Antibody variants against an organomercurial lyase

Our target is an organomercurial lyase from Actinomycetes, a type of enzyme that cleaves carbon–mercury bonds. The site centres on a histidine-bearing loop and the acidic strand that follows it.

Here is the target: MQITVLTVPGCPNAPLARQRVTAALAGRHAEVDLVEVHDQAQAVEFGMTGSPTILLDGVDPLADEGAVPSVSCRLYRDEDGAVAGAPSVAALREALGGSGRPEQVAPGD

And here is the starting antibody Fv: VH: EVQLVQSGAEVKKPGESLKISCKGSGYNFDDSFIGWVRQMPGKGLEWMGDIYTGLGTPTYSEKFKVQVTISADKSISTAYLQWSSLKASDTAMYYCARIGDPYGPLASTIFDYWGQGTLVTVSS VL: DIVMTQTPLSLSVTPGQPASISCRSSQSLQNFVGINRLHWYLQKPGQSPQLLIYKASNRASGVPDRFSGSGSGTDFTLKISRVEAEDVGVYYCSQSFELPPTFGQGTKVEIK

Computed backbone of the complex, before any changes:
């Protein structure tokens, strides 16, 4: 599984996004890249719909309907209605379960 | 600076058990992966598996998943590779290595720091 | 599993001369944002491996600039612009594009 965290340079929410991706993985092995997006053309090319955007195998599992590529800040609403600069751990875990490969986890445990 | 120090060389007989260790220092051990890599005599490198030390969650190569156990004790910053019953074909050099890209503990199977290796010799 | 094929398997070089090692993968190692998940290691005689180049072209900390990596997709090259005595050892490429991570067979570099 490949996870890409797209941010603008100096995004104040990049650490929170990284932390929540790590927590959601819960020790599951995945390839993670932190990628800076410098302009609107790159946002279109990579599919960043605001900073941060988190892609699982190139797909944004949390995309809002009608979202467009953007270098602006992106906010996320969790299950309790709280707003933050990155998806909740719960939202990320759900997305990983829907697109993850459970077979790559060590058998027999 | 990051250091990985492995336990010393072992000479064993077939059927014996063995547990070798890898102690990490100079970084946040609890938020990292430690991988195990085998090098058979005169051969190349093989990934055996790794462990996320924060939760003690191992991932195994299909080849090794029933042959070894990978574990960690974060209270002493140590990862382990263990056999319940050694075979002569387990004779090899075993390396531990920290897995990460230059930015830390997220899994990107880049082995940026390596232990000195543990030579395991299994002979009848 | 992704197969990594190195050529040559052995290379004998006069000190001060360039060296070039090829690594070919059985499938593309480039992800959708253009990052090549291909890495190079050097194992000097009697030592553990050490990271030289990560993500195709980035030198690891402390690696001299005479080492350079290039290539994309399935074809990658490690170059040493002027080989020194300390550069002898076995060079391995590896991929981190998918599990299991796999290594090339190694290229032994010797001084002639």
């Amino acid at each position: 599984m490949q996870i890409t965290v797209l941010t603008v340079p100096g995004c104040p929410n990049a650490p929170l996004a990284r932390q929540r991706v790590t927590a959601a993985l819960a020790g599951r092995h995945a390839e993670v890249d932190l990628v800076e997006v410098h302009d609107q053309a790159q946002a279109v090319e990579f599919g960043m719909t605001g900073s941060p955007t988190i892609l699982l195998d190139g797909v944004d599992p949390l995309a809002d309907e009608g979202a467009v590529p953007s270098v602006s800040c992106r906010l996320y609403r969790d299950e309790d209605g709280a707003v933050a600069g990155a998806p909740s751990v719960a939202a990320l875990r759900e997305a990983l379960g829907g697109s993850g490969r459970p077979e790559q986890v060590a058998p027999g445990d | 600076e990051v250091q990985l120090v492995q336990s010393g060389a072992e000479v064993k007989k077939p059927g014996e058990s063995l547990k070798i260790s890898c102690k990490g220092s100079g970084y946040n051990f609890d938020d990292s992966f430690i991988g195990w890599v085998r090098q058979m005599p005169g051969k190349g490198l093989e990934w055996m598996g790794d462990i996320y030390t924060g939760l003690g969650t191992p991932t195994y190569s299909e080849k090794f998943k029933v042959q070894v156990t990978i574990s960690a004790d974060k209270s002493i910053s140590t990862a382990y590779l263990q056999w319940s019953s050694l075979k002569a074909s387990d004779t090899a050099m075993y390396y531990c290595a920290r897995i990460g890209d230059p930015y830390g503990p997220l899994a990107s199977t880049i082995f940026d720091y390596w232990g000195q290796g543990t030579l395991v010799t299994v002979s009848s | 599993d992704i197969v990594m094929t190195q050529t040559p398997l052995s290379l004998s070089v006069t000190p001060g001369q360039p060296a070039s090692i090829s690594c070919r993968s059985s499938q593309s190692l480039q992800n959708f944002v253009g990052i090549n998940r291909l890495h190079w290691y050097l194992q000097k005689p009697g030592q553990s491996p050490q990271l030289l180049i990560y993500k195709a072209s980035n030198r690891a900390s402390g690696v001299p600039d005479r080492f350079s990596g290039s290539g994309s997709g399935t074809d990658f090259t490690l170059k040493i612009s002027r080989v020194e005595a300390e550069d002898v050892g076995v060079y391995y490429c590896s991929q981190s594009f998918e599990l299991p991570p796999t290594f090339g067979q190694g290229t032994k570099v010797e001084i002639k």

Numbering is sequential along each chain, and antibody residues are marked heavy or light. At the start, the heavy chain covers the target loop around G27 and H29, while the light chain faces target E31 and D33 and reaches across to Q2 and T4. All structures and changes in binding are computed, and none is confirmed by experiment. We compare each candidate with the incumbent, the best design so far.

1. We begin with light R37K in CDR-L1, which is predicted to be helpful. The arginine forms salt bridges with target E31 and D33 and also rests against E31. Lysine gives up that packing but keeps both bridges, so a positive charge still faces the acidic strand. The contacts alone don't explain the gain. Light K37 is carried forward.

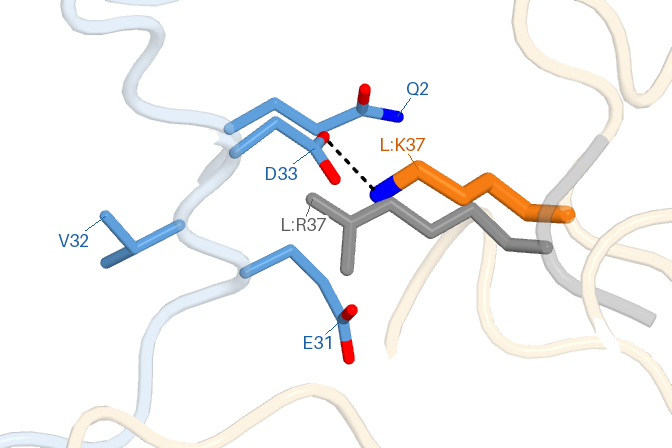
Light R37K beside target E31 and D33, with the old side chain gray, the new one orange and target residues blue. Each close-up shows one of several predicted models, with close polar atoms joined by dashes; the text follows the consensus of the predictions, so the two can differ.

2. Heavy T109L comes with light F97I, and predicted binding is weaker. In CDR-H3, the threonine hydrogen-bonds to target H29 and E31, whereas leucine, lacking a hydroxyl, only leans on H29. In CDR-L3, isoleucine loses the phenylalanine's packing and backbone hydrogen bond with target Q2. Either loss could be responsible.

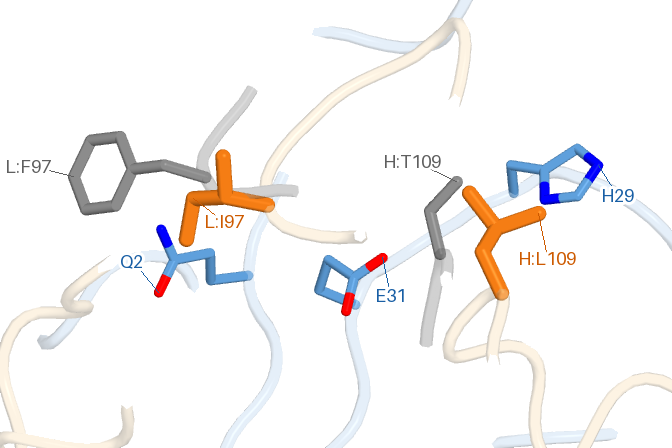
Heavy T109L and light F97I with target Q2, H29 and E31.

3. For light S96N in CDR-L3, the predicted effect is negative. Serine only grazes target E31, and the longer asparagine reaches it with a hydrogen bond. But light K37 loses its salt bridge to that glutamate, so the new bond may come at the expense of a more valuable one.

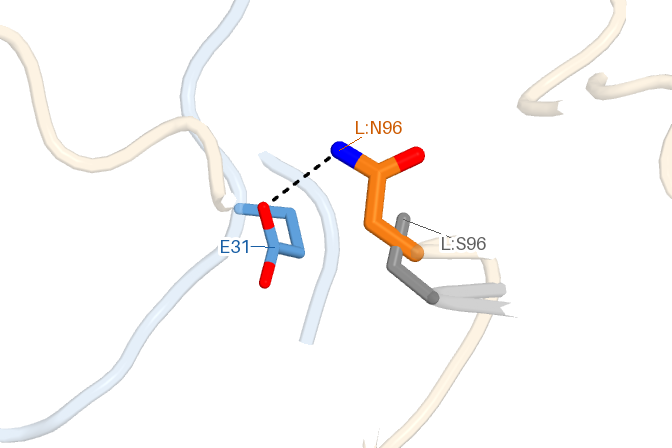
Light S96N next to target E31.

4. Heavy L106F together with light K37N is predicted to be harmful. In CDR-H3, phenylalanine keeps the leucine's contact with target V32 and trades T22 for V5 and R18. The neutral asparagine replaces the lysine's salt bridges with a hydrogen bond to target D33. Losing the charge is a plausible cost, though we can't separate the mutations.

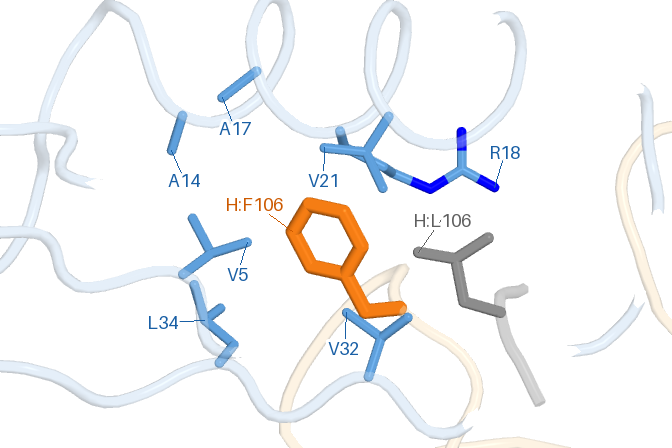
Heavy L106F among target V5, R18, V32 and their neighbours.

5. Predicted binding weakens with heavy Y52M and light N31S. Methionine lies against target G27, as the CDR-H2 tyrosine does. In CDR-L1, the shorter serine drops the hydrogen bond that the incumbent's asparagine makes to target Q2. The bridge from light K37 to target E31 also goes, and these polar losses may account for the result.

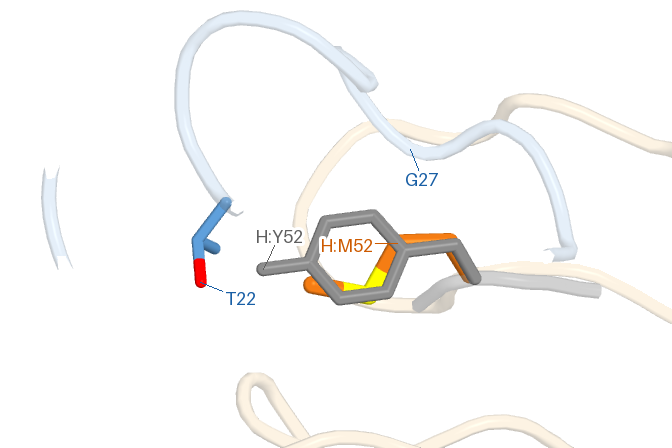
Heavy Y52M near target T22 and G27.

6. Now take heavy T109D with light F97L: the predicted effect is strongly negative. The antibody can't be placed reliably, so we have no new contacts to read. One possibility is that aspartate is repelled by target E31, the threonine's hydrogen-bond partner, although the ring beside target Q2 is removed too.

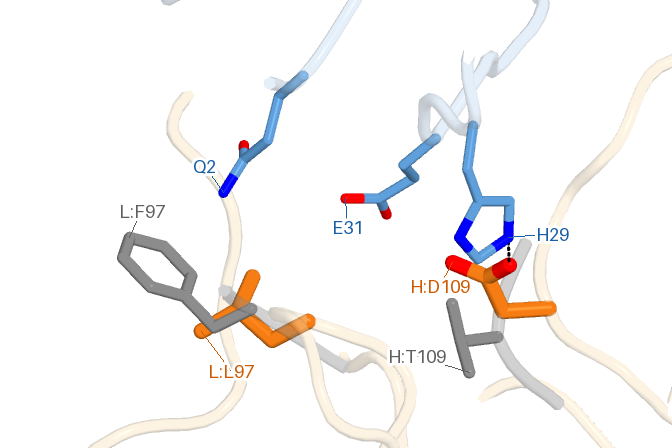
Heavy T109D and light F97L, shown with target Q2, H29 and E31.

7. Light K37D, on its own, is predicted to be harmful. Reversing the charge removes the salt bridges to target E31 and D33 and leaves a carboxylate near D33. Set beside arginine, lysine and asparagine, this suggests that the position prefers a positive charge.

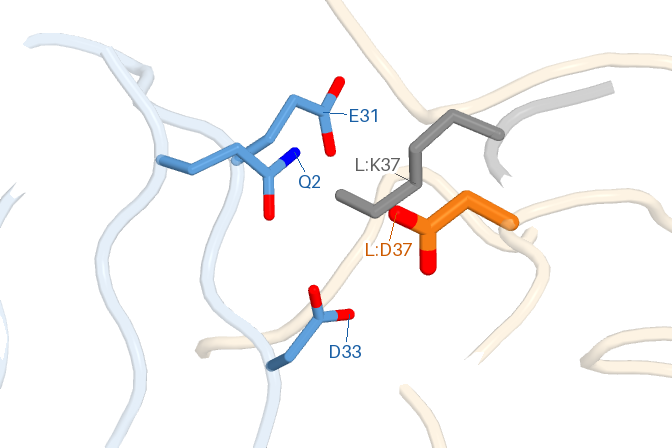
Light K37D facing target Q2, E31 and D33.

8. This candidate combines heavy D50G and light F32I, giving weaker predicted binding. Glycine has no side chain to replace the CDR-H2 aspartate's hydrogen bond to target H29. The CDR-L1 phenylalanine spans target T4, L55 and G58, while the smaller isoleucine reaches only G58. Separate parts of the interface thus lose contact at once.

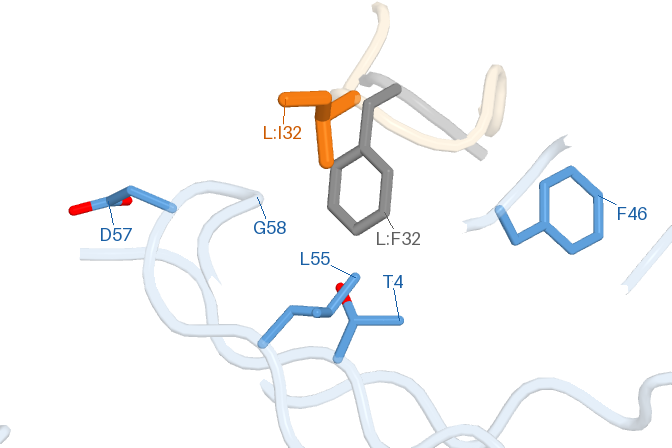
Light F32I by target T4, L55 and G58.

9. With heavy Y52L and light N31G, the predicted effect is negative. Leucine preserves the contact with target G27, but glycine gives up the hydrogen bond to target Q2. Light F32 also leaves target T4, and light K37 loses target E31. The resemblance to candidate 5 hints that the asparagine helps position CDR-L1, but both candidates also remove the tyrosine.

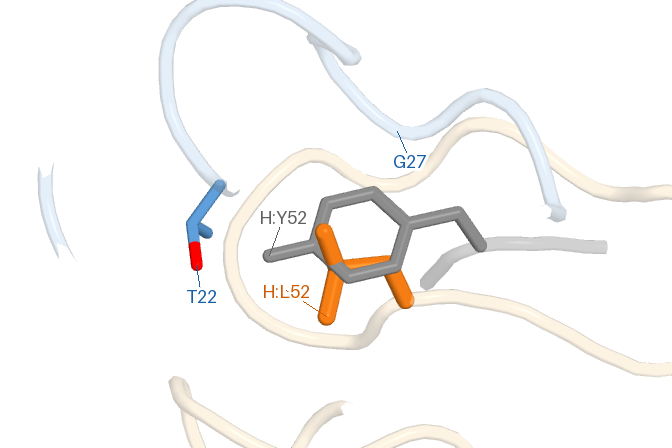
Heavy Y52L alongside target T22 and G27.

10. Heavy L106D and heavy A107Q, neighbours in CDR-H3, make predicted binding stronger. Aspartate exchanges the leucine's packing against target T22 and V32 for contact with D33 and a hydrogen bond to the L34 backbone. Glutamine keeps the alanine's main-chain pairing with target V32, adds packing there and bonds to the backbone of target A30. Light S96 also gains a hydrogen bond to target E31. Together these additions may outweigh placing an acid near target D33. Both mutations join the incumbent.

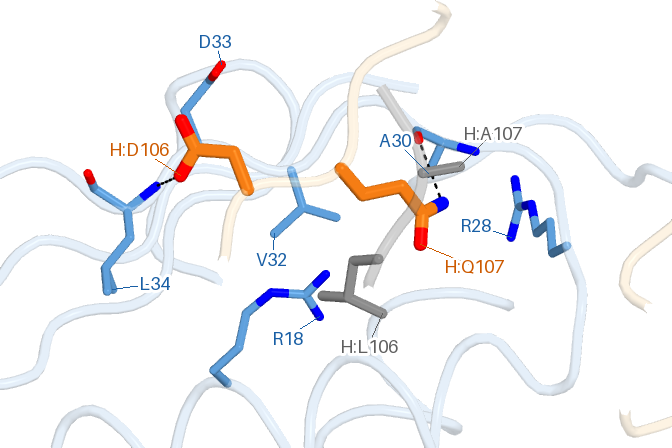
Heavy L106D and A107Q with target A30, V32, D33 and L34, the old binder overlaid on the new pose.

11. Heavy D50G, this time alone, is predicted to be very harmful. The hydrogen bond to target H29 disappears, along with the packing of heavy T59 against H29 and of heavy F33 against target G27. Here we can assign the cost to one mutation, and the aspartate appears to help seat the whole target loop.

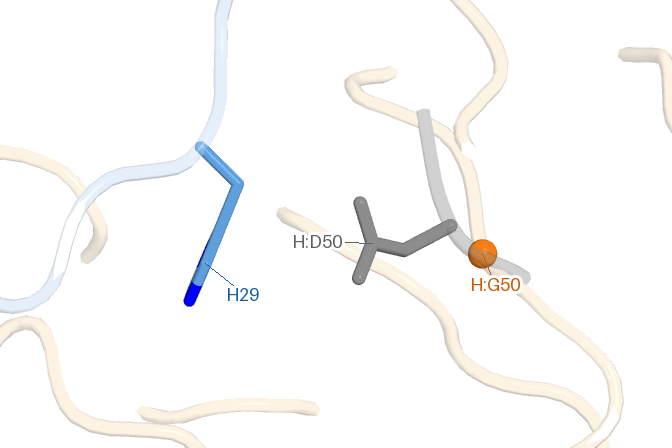
Heavy D50G opposite target H29.

12. Heavy T57Y plus light L99H is predicted to be harmless, with no clear gain. In CDR-H2, tyrosine loses the threonine's hold on target A26 and G27, while in CDR-L3 histidine takes over the leucine's contact with target H29. Both positions seem tolerant, at least in this pairing. The incumbent stays.

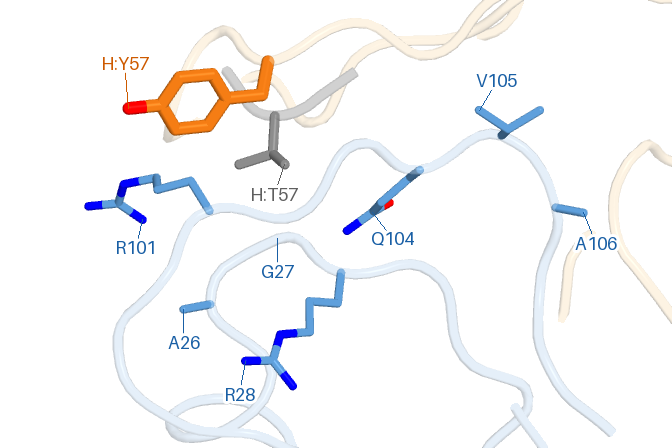
Heavy T57Y in the vicinity of target A26, G27 and R28.

13. When heavy D106L accompanies heavy T109D, predicted binding is much weaker. The restored leucine touches target R18, V32 and L34 but lacks the bond to the L34 backbone. The new aspartate still bonds to target H29, yet brings its charge close to target E31, which loses its bond from light S96. Since candidate 6 shares T109D, repulsion is a reasonable suspect.

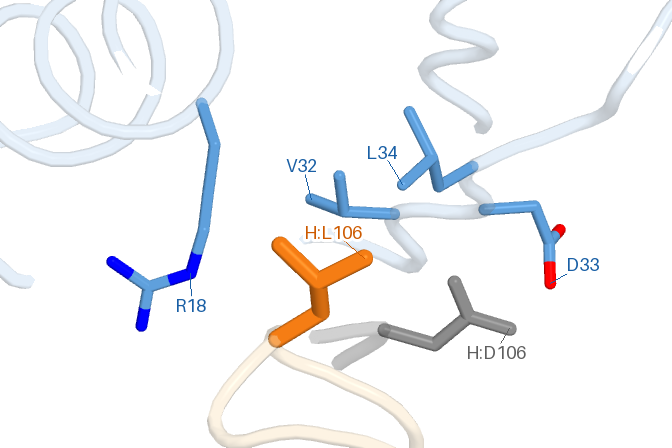
Heavy D106L amid target R18, V32, D33 and L34.

14. Pairing heavy T57Y with heavy T109H has a large negative predicted effect. No dependable arrangement of the complex emerges. Because T57Y is tolerated in candidate 12, suspicion falls on the histidine, which may be too bulky for the threonine's place beside target H29 and E31.

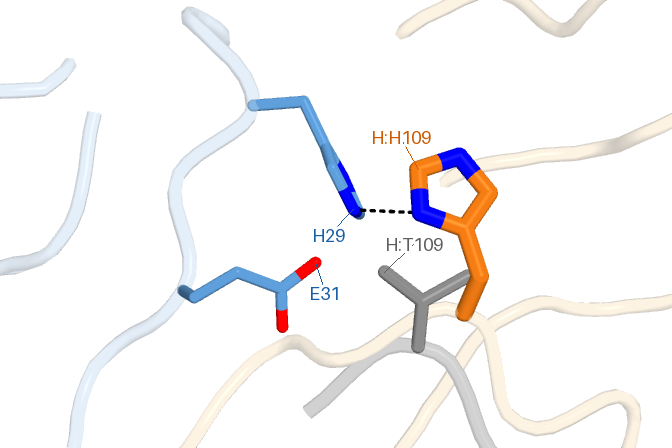
Heavy T109H with target H29 and E31.

15. Next come heavy D50Y and heavy Q107Y, and predicted binding is far weaker. The modelled placement is too uncertain to show contacts. Large rings replace side chains that bond to target H29 and the A30 backbone, so crowding and lost hydrogen bonds are both possible causes.

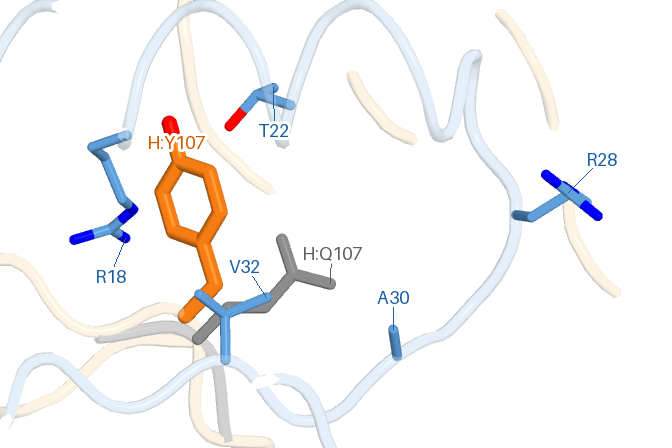
Heavy Q107Y near target R28, A30 and V32.

16. The combination of heavy F33N and heavy T109Y is predicted to be harmful. In CDR-H1, phenylalanine covers target G27 and H29, whereas asparagine scarcely reaches G27. Tyrosine keeps the packing against target H29 and the backbone bond to E31, but loses the threonine's side-chain hydrogen bonds to both. Either mutation could loosen the grip on the loop.

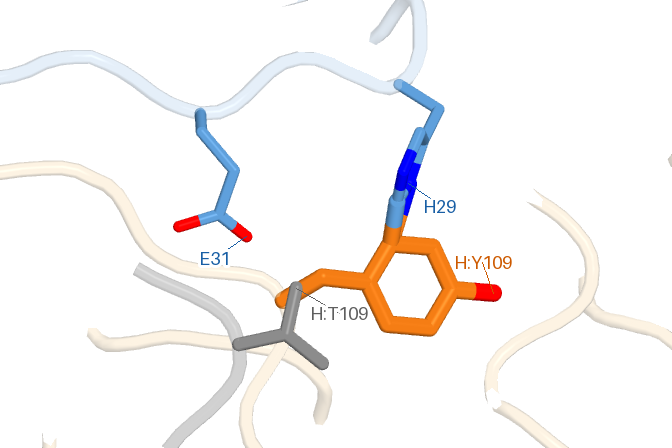
Heavy T109Y beside target H29 and E31.

17. For heavy F33H with heavy P58T, the predicted effect is positive. Histidine replaces the phenylalanine's packing against target G27 and H29 with a hydrogen bond to the G27 backbone, so a polar ring may suit this loop. Heavy position 58, in CDR-H2, makes no lasting target contact before or after, but removing proline could help indirectly. Both mutations are kept.

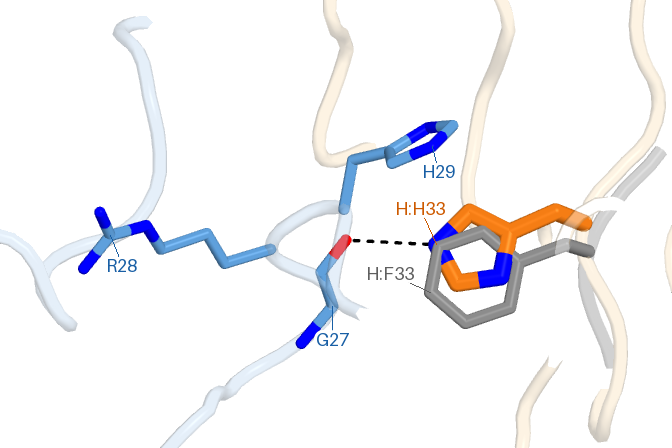
Heavy F33H at target G27, R28 and H29.

The best design overall is candidate 17, carrying light R37K and heavy F33H, P58T, L106D and A107Q. Its predicted binding is far stronger than the starting design's, and its interface is modelled with confidence.

Its sequence is: VH: EVQLVQSGAEVKKPGESLKISCKGSGYNFDDSHIGWVRQMPGKGLEWMGDIYTGLGTTTYSEKFKVQVTISADKSISTAYLQWSSLKASDTAMYYCARIGDPYGPDQSTIFDYWGQGTLVTVSS VL: DIVMTQTPLSLSVTPGQPASISCRSSQSLQNFVGINKLHWYLQKPGQSPQLLIYKASNRASGVPDRFSGSGSGTDFTLKISRVEAEDVGVYYCSQSFELPPTFGQGTKVEIK

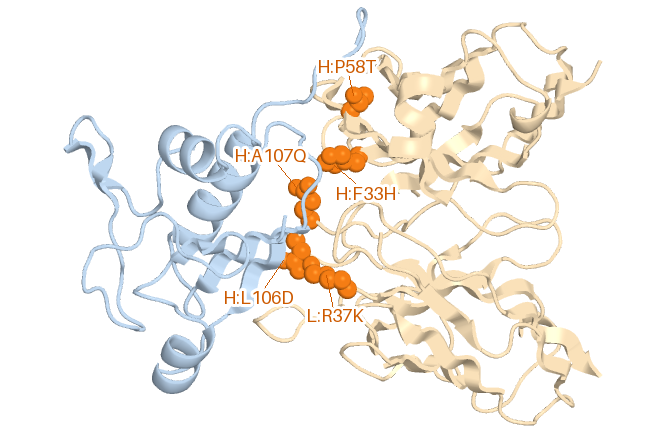
The whole final complex, with the target pale blue, the binder pale orange and side chains that differ from the start as orange spheres.

So what does this target want? The predictions favor small polar partners around target H29: aspartate at heavy 50 and threonine at heavy 109, although the latter is only ever changed alongside another residue. Opposite target E31 and D33 they favor a positive charge at light 37, preferably lysine. They also favor side chains that hydrogen-bond to the target's backbone, with heavy D106 and Q107 supported as a pair, and heavy H33 together with T58.

Paired mutations give more tentative reasons to keep light N31 and the aromatic rings of light F32, light F97 and heavy Y52. The predictions argue against removing the heavy 50 side chain, putting an acid at light 37, placing acid or bulk at heavy 109, and enlarging light S96 to asparagine, where a new hydrogen bond comes with the loss of a salt bridge.